The target was Meiotic nuclear division protein 1 from Pucciniales.

Target sequence: MSKRAGVSAEEKLTRMIDFFHASNDFFSIKDLMKLVPRATGIVSQSVEDTLKNLIDDGLVKLEKVGSINLYWSFTSEQSVNINKAIKKQNEEFEKFKLQKSELEDAIELERIDRVESVERQVGLQDLLELKSSIKSLQEELETLHAIDPARIEEKEKECQLFKTGAENWTENLSILAKHCKDQFMMDEVTFCREFGLEIGYEDSIQ

Starting nanobody, numbered sequentially along its chain: QVQLVESGGGLVQVGGSLRLSCVVSGSINNLLIVGWYRQAPGKRREMVADINLSGDIKYAGSVKGRFTISRDNAKKTSYLQMNNVKPEDTGVYYCRLELSPDYWGQGTQVTVSS

Structure prediction before any mutation:
């Protein structure tokens, strides 16, 4: 009879981790004591010991939230992807902070000299990079909401700051383009060619 | 959030067959504990069958041998195959997903006529 075969300790670990991955959710101990025996066939007496083994092995996470403990486990691919997205966003943020500072210094120097500079192509290329980075960060923020809501909210604020920065640079380029048109009768095609821009560079931000 | 939608109910003659479907949508990756319940007029809702994550199946004694529960995890769908139906099988059939909290469908009517 199948009742005599019992579930081995190793099979209990496998079944419990499968439960966490299938549910894709967070649980209290009360939830686990109710759901795990029903879902997996693990006897109720074994639930806490099996859970402890998974926590000790690092396969299930435990965090105290207020007065209760929450338990969860997400697939390794999901966890790795989220960590990579966070690291990438932080690296891009620091890169753009430095580039913004360099461009602000270049703009101040040009204001003092009132000299039109060919090196403005560097700032224009950085604008294109900012557009791409904002789009990436927005997509990755959507994927991070389920893991750490407070950290996701912080990254959303950082993304809005990058977006605002890119919009300001786009406006500056449009002002320059208008100035070149008004003073030098330079059309948009000629402006983009002389400064190494792709036609329609403004559209990727909006 | 999780939503359950039953289909396949209707009129069936005594001795006939009918297949009910329950499509689960939402944030879960696989069906966990999904079951079928029914309620006849003036009676309490009763369990008909359920199937858990490990594939263990339970049936009510009144339907054992006649009904078969199954699932398709890729489609997040549970099926209830009703064979050799009897007048006492008449009622509203509900799909249940056991989680915290439990989720229920709106139900589908099955009427067995002679």
């Amino acid at each position: 009879m199948s009742k005599r075969a019992g579930v081995s300790a190793e099979e209990k670990l496998t079944r419990m981790i499968d439960f966490f991955h299938a549910s894709n959710d967070f649980f209290s101990i009360k939830d686990l004591m109710k759901l795990v025996p029903r879902a997996t066939g693990i006897v109720s007496q074994s639930v806490e010991d099996t859970l402890k083994n998974l926590i000790d092995d690092g396969l299930v996470k435990l965090e105290k939230v207020g007065s209760i403990n929450l338990y969860w486990s997400f697939t390794s691919e999901q966890s790795v992807n989220i960590n990579k997205a966070i690291k990438k966003q932080n690296e891009e943020f620091e890169k753009f902070k430095l580039q913004k500072s360099e461009l602000e210094d270049a703009i101040e120097l040009e204001r003092i000299d009132r000299v039109e500079s060919v090196e403005r192509q560097v700032g224009l290329q950085d604008l294109l990079e900012l557009k791409s980075s904002i789009k990436s960060l927005q997509e990755e923020l959507e994927t991070l909401h389920a893991i750490d809501p407070a950290r996701i909210e912080e990254k959303e604020k950082e993304c809005q700051l990058f977006k605002t920065g890119a919009e300001n640079w786009t406006e500056n380029l449009s002002i320059l383009a208008k100035h070149c048109k008004d003073q030098f009768m330079m059309d948009e095609v000629t402006f983009c060619r002389e400064f190494g821009l792709e036609i329609g560079y403004e559209d990727s931000i909006q | 959030q999780v939503q359950l939608v039953e289909s396949g109910g209707g009129l069936v003659q005594v001795g006939g067959s009918l297949r009910l479907s329950c499509v689960v949508s939402g944030s879960i990756n696989n069906l966990l504990i999904v079951g079928w319940y029914r309620q006849a007029p003036g009676k309490r809702r009763e369990m008909v069958a359920d199937i858990n994550l490990s594939g263990d199946i339970k049936y009510a004694g009144s339907v054992k041998g006649r009904f078969t529960i199954s699932r398709d995890n890729a489609k997040k769908t549970s099926y209830l195959q009703m064979n050799n139906v009897k007048p006492e099988d008449t009622g509203v059939y509900y799909c249940r997903l056991e989680l915290s909290p439990d989720y229920w469908g709106q139900g589908t009517q099955v009427t067995v006529s002679s």

All structures and effects on binding described here were predicted computationally, and none was measured in the laboratory.

The first variant, Asp50→Gly + Glu98→Asn, underperformed the starting design in silico by a wide margin. These two acidic binder residues, in CDR2 and CDR3 respectively, had each formed a salt bridge with target Arg38. Without them, the nanobody could not be placed reliably on the target. Leaving the arginine without a countercharge was a plausible cause, although the two edits could not be judged separately.

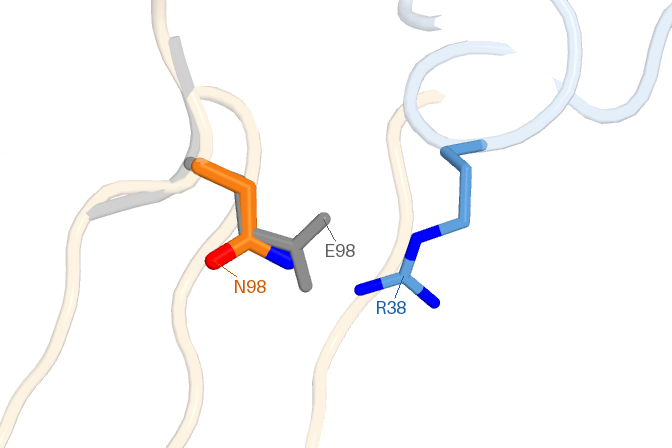
Glu98→Asn beside target Arg38, overlaid on the earlier pose, with the old side chain in gray, the new one in orange and the target in blue. Only one of the repeated predictions is pictured each time, with dashes for its possible hydrogen bonds; the text counts only contacts that most of the models share.

Leu32→Tyr, in CDR1, also greatly underperformed the starting design, which remained the current lead. The leucine had rested against target Phe19, Ala22 and Ser23, whereas the tyrosine variant had no dependable predicted binding mode. This largely nonpolar patch probably lacked room for an aromatic ring and its hydroxyl.

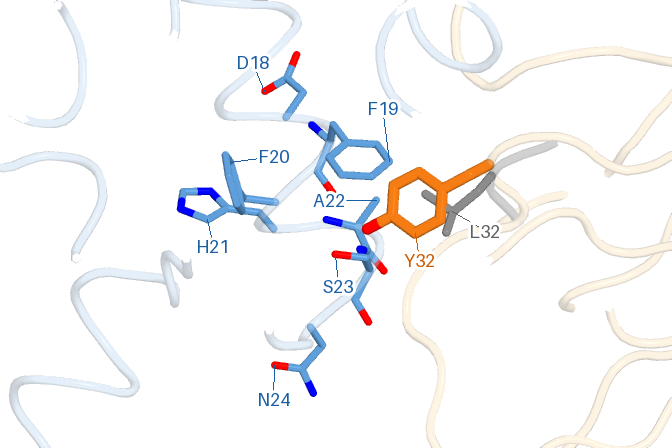
Leu32→Tyr overlaid on the earlier pose, with target residues Asp18 to Asn24.

With Ser27→Arg + Leu53→Ser, the nanobody underperformed the current lead. In CDR1, Arg27 kept the backbone hydrogen bond to target Asn24 and added a salt bridge to Asp25. In CDR2, Ser53 hydrogen-bonded to target Ala39 but gave up the leucine's packing against Asp18, Phe19, Ala22 and Ala39, and the pose shifted. The lost hydrophobic contact may have outweighed the new charge pair, but neither edit was tested alone.

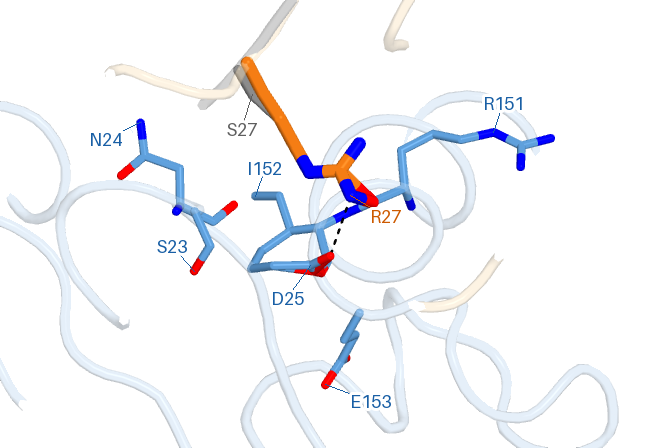
Ser27→Arg in the new pose, near target Ser23, Asn24 and Asp25.

The CDR1 edit Asn29→Arg underperformed in silico. Asn29 had hydrogen-bonded to the backbone of target His21 and Ala22 while lying against Ala22 and Asn24. Of these, the arginine engaged only Asn24, and the binder moved, bringing CDR3 into contact with target Lys34. The long side chain seemed poorly suited to a position so close to the target backbone.

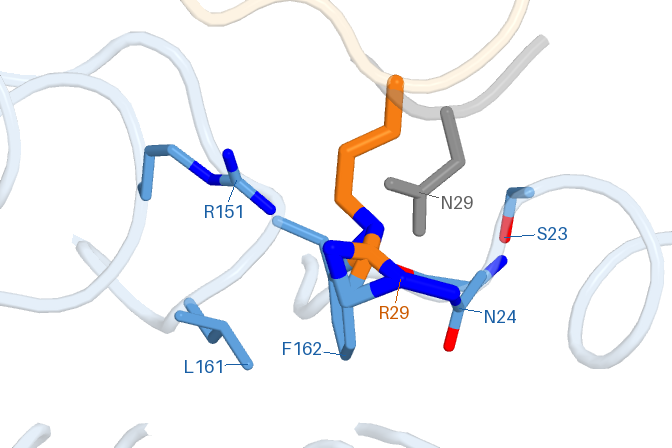
Asn29→Arg in the new pose, with target residues including Ser23 and Asn24.

Ser27→Leu likewise underperformed the current lead. The serine's backbone hydrogen bond to target Asn24 disappeared, and the leucine found no lasting partner. Nearby, binder Asn29 slipped from target His21 and Ala22 toward Ser23 and Asn24, suggesting that the hydrophobic residue had disturbed CDR1 without adding any packing of its own.

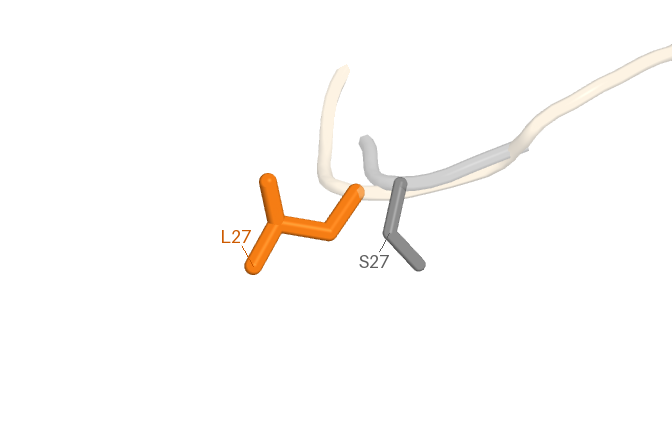
Ser27→Leu in the new pose, with no target residue near enough to be drawn.

For Ser27→Thr + Glu98→Asn, the computed result was severe underperformance. Ser27 had bonded to target Asn24 and Glu98 had paired with target Arg38, but the variant's placement was too uncertain to assign new contacts. Both variants containing Glu98→Asn had thus fared very poorly, which suggested a need for the negative charge without isolating it.

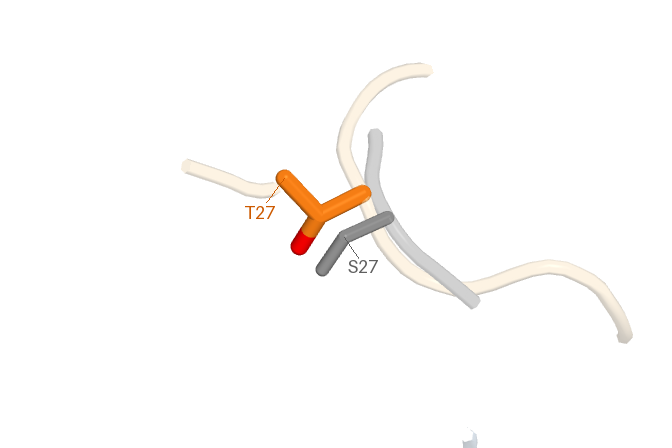
Ser27→Thr overlaid on the earlier pose, with no target residue within drawing range.

Leu53→Ile + Ser100→Gly underperformed the current lead. Isoleucine retained target Ala22 and Ala39 but no longer reached Asp18 or Phe19. In CDR3, the serine's hydrogen bond to target Asp31 gave way to a glycine backbone bond to Lys34, and the pose shifted at the expense of CDR1 hydrogen bonds. As with Ser53, lost contact with target Phe19 was a possible cause, again confounded by a second edit.

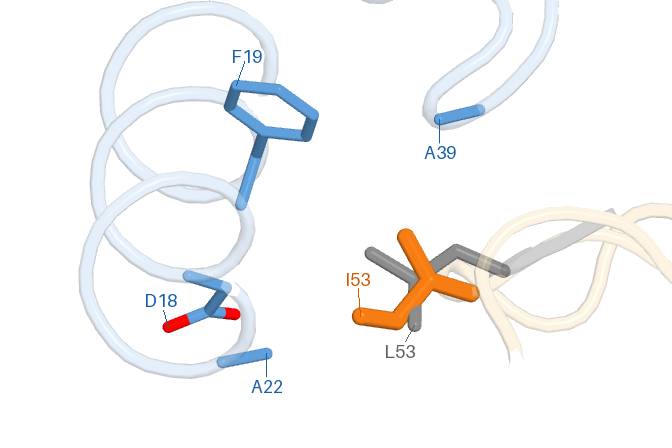
Leu53→Ile among target Asp18, Phe19, Ala22 and Ala39.

Asn30→Asp, in CDR1, performed on a par with the current lead and was not retained. Both residues lay against target Ala22 and formed the same backbone-to-backbone hydrogen bond with it, an interaction that did not require the side-chain amide.

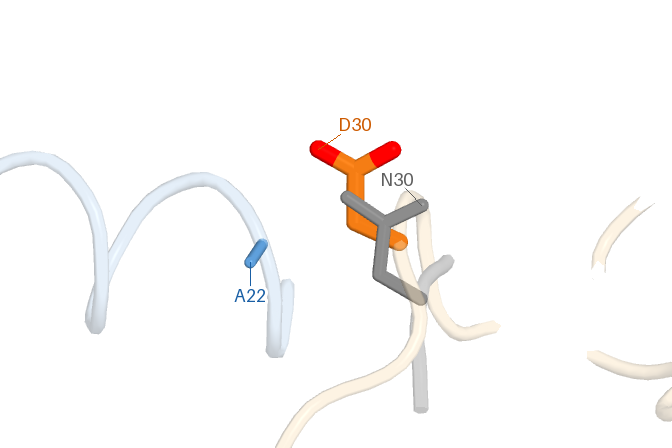
Asn30→Asp next to target Ala22.

Ser54→Met, in CDR2, outperformed the starting design in silico and became the current lead. Serine had hydrogen-bonded to the backbone of target Ala39 and Thr40. Methionine lost those bonds but stayed against Thr40 and extended to Arg15. Its flexible, nonpolar chain probably gained more by covering this surface than the polar contacts had provided.

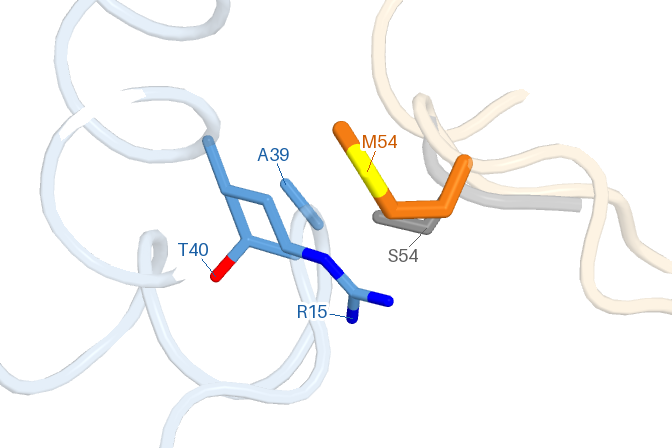
Ser54→Met with target Arg15, Ala39 and Thr40.

On the Met54 background, Ile28→Pro roughly matched the current lead and was set aside. This CDR1 isoleucine had only grazed target Ala22, Ser23 and Asn24, and proline grazed Asn24 alone. Binder Ser27 and Asn29 lost hydrogen bonds while Leu99 and Asp102 gained contacts with target Lys34, changes that may have offset each other.

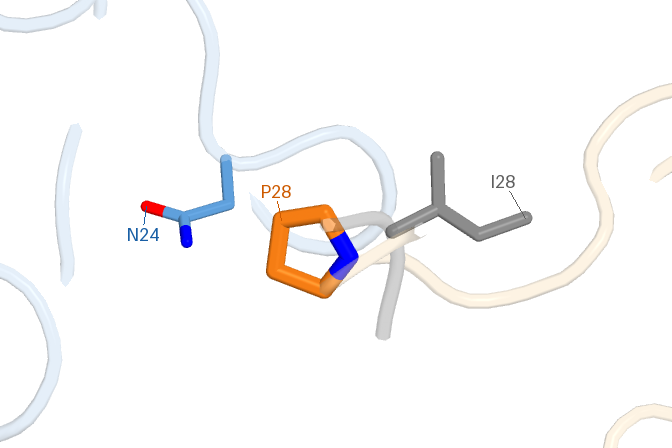
Ile28→Pro in the new pose, beside target Asn24.

The CDR2 edit Asn52→Arg underperformed heavily. Asparagine had bonded to the backbone of target Arg38 and Ala39 and nestled against Ala39. Arginine kept a bond to Arg38 but set its own positive charge beside that residue, and the binder shifted and lost CDR1 hydrogen bonds. Charge repulsion and added bulk were both likely contributors.

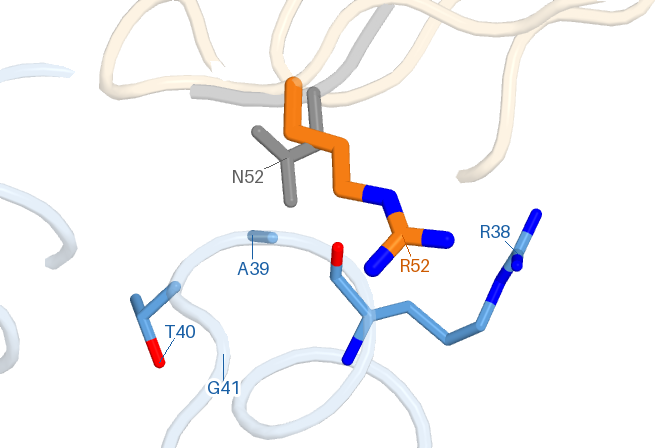
Asn52→Arg with target Arg38, Ala39, Thr40 and Gly41.

Glu98→Asp + Asp102→Tyr, both in CDR3, left computed performance essentially unchanged, and neither edit was kept. The shorter Asp98 still formed the salt bridge to target Arg38, consistent with charge mattering more than length there. Tyr102 leaned on target Lys34, which the aspartate had scarcely reached, but the pair brought no net gain.

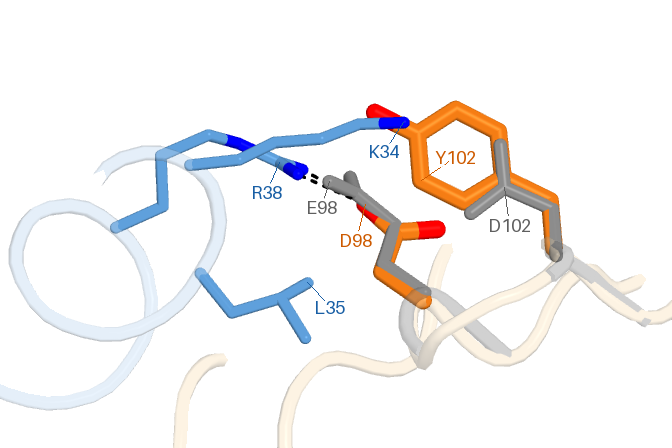
Glu98→Asp + Asp102→Tyr in the new pose, with target Lys34, Leu35 and Arg38.

Ile33→Val + Asp56→Glu outperformed the current lead, and both edits were carried forward. In CDR1, valine preserved the isoleucine's packing against target Arg38 and Ala39. In CDR2, Asp56 had lacked a stable partner, whereas glutamate, one methylene longer, formed a salt bridge with target Arg15. Binder Asn52 lost its hydrogen bond to target Ala39. The new bridge offered a reasonable explanation, although the valine's share remained unknown.

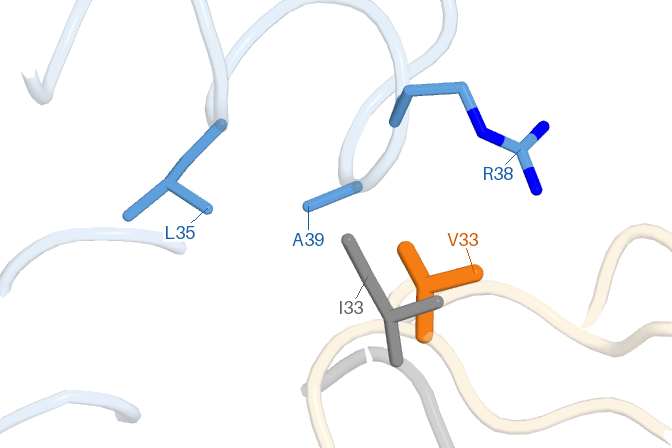
Ile33→Val with target Leu35, Arg38 and Ala39.

Asn29→Ser came out about level with the current lead and was not adopted. In that lead, Asn29 had bonded to the backbone of target Ser23 and packed against Ser23 and Asn24, whereas serine only brushed this stretch. Tolerance of a small residue suggested that the earlier arginine had suffered from its size or charge more than from the absence of asparagine.

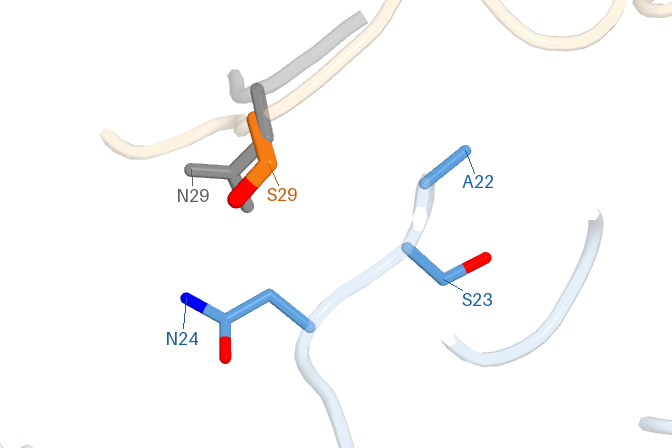
Asn29→Ser near target Ala22, Ser23 and Asn24.

With Asn30→Arg + Ser100→Lys, the nanobody outperformed the current lead in silico and replaced it. Arg30 kept the asparagine's packing against target Ala22, regained the backbone bond to it, and added a salt bridge and a hydrogen bond to Asp18. Where Ser100 had hydrogen-bonded to target Asp31, Lys100 formed a salt bridge, lay along target Phe27 and bonded to the backbone of Phe26. Each long, basic side chain had found an acidic partner, so either or both could have produced the gain.

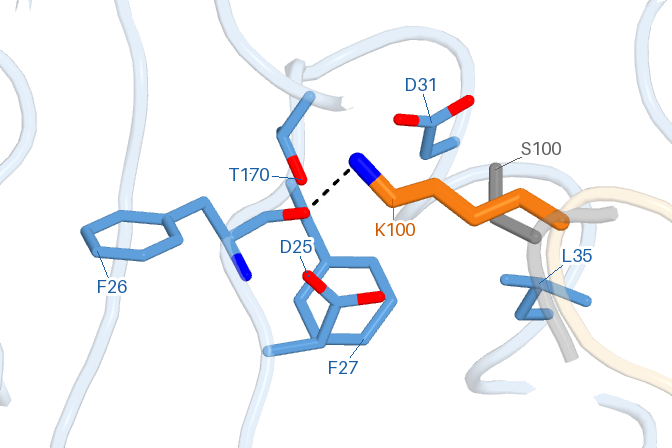
Ser100→Lys in the new pose, with target residues including Phe26, Phe27 and Asp31.

The best design overall therefore carried Asn30→Arg + Ile33→Val + Ser54→Met + Asp56→Glu + Ser100→Lys. It far outperformed the starting nanobody in silico, and its interface was predicted with confidence.

Final sequence: QVQLVESGGGLVQVGGSLRLSCVVSGSINRLLVVGWYRQAPGKRREMVADINLMGEIKYAGSVKGRFTISRDNAKKTSYLQMNNVKPEDTGVYYCRLELKPDYWGQGTQVTVSS

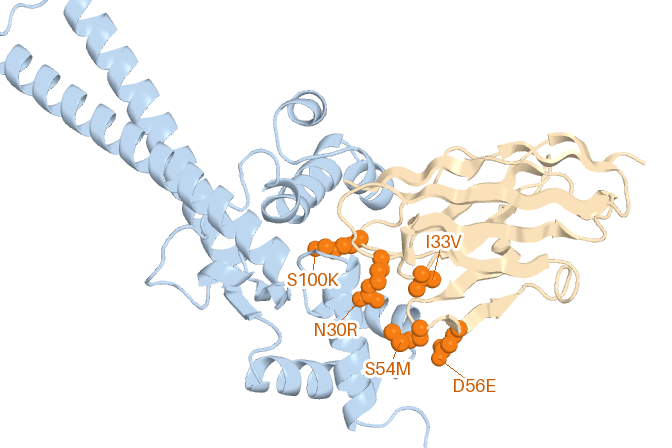
The final complex, with the target in pale blue, the binder in pale orange and the side chains that differ from the start as orange spheres.

Taken together, the predictions favored a binder with close aliphatic packing surrounded by complementary charges. Binder Leu32 and Leu53 covered the helical surface around target Phe19 and Ala22, Val33 met Arg38 and Ala39, and Leu99 met Phe27. Methionine at binder position 54, reaching target Arg15 and Thr40, gave the only gain traceable to a single edit. The favored charge pattern, inferred from paired edits, placed acids at binder positions 50 and 98 opposite target Arg38, glutamate at 56 opposite Arg15, and long basic residues at 30 and 100 opposite Asp18 and Asp31.

The predictions tolerated proline at binder position 28 and serine at 29, but disfavored leucine at 27, arginine at 29 and both variants that replaced Leu53. They weighed most heavily against tyrosine at 32, arginine at 52 and variants that removed an acidic partner from target Arg38.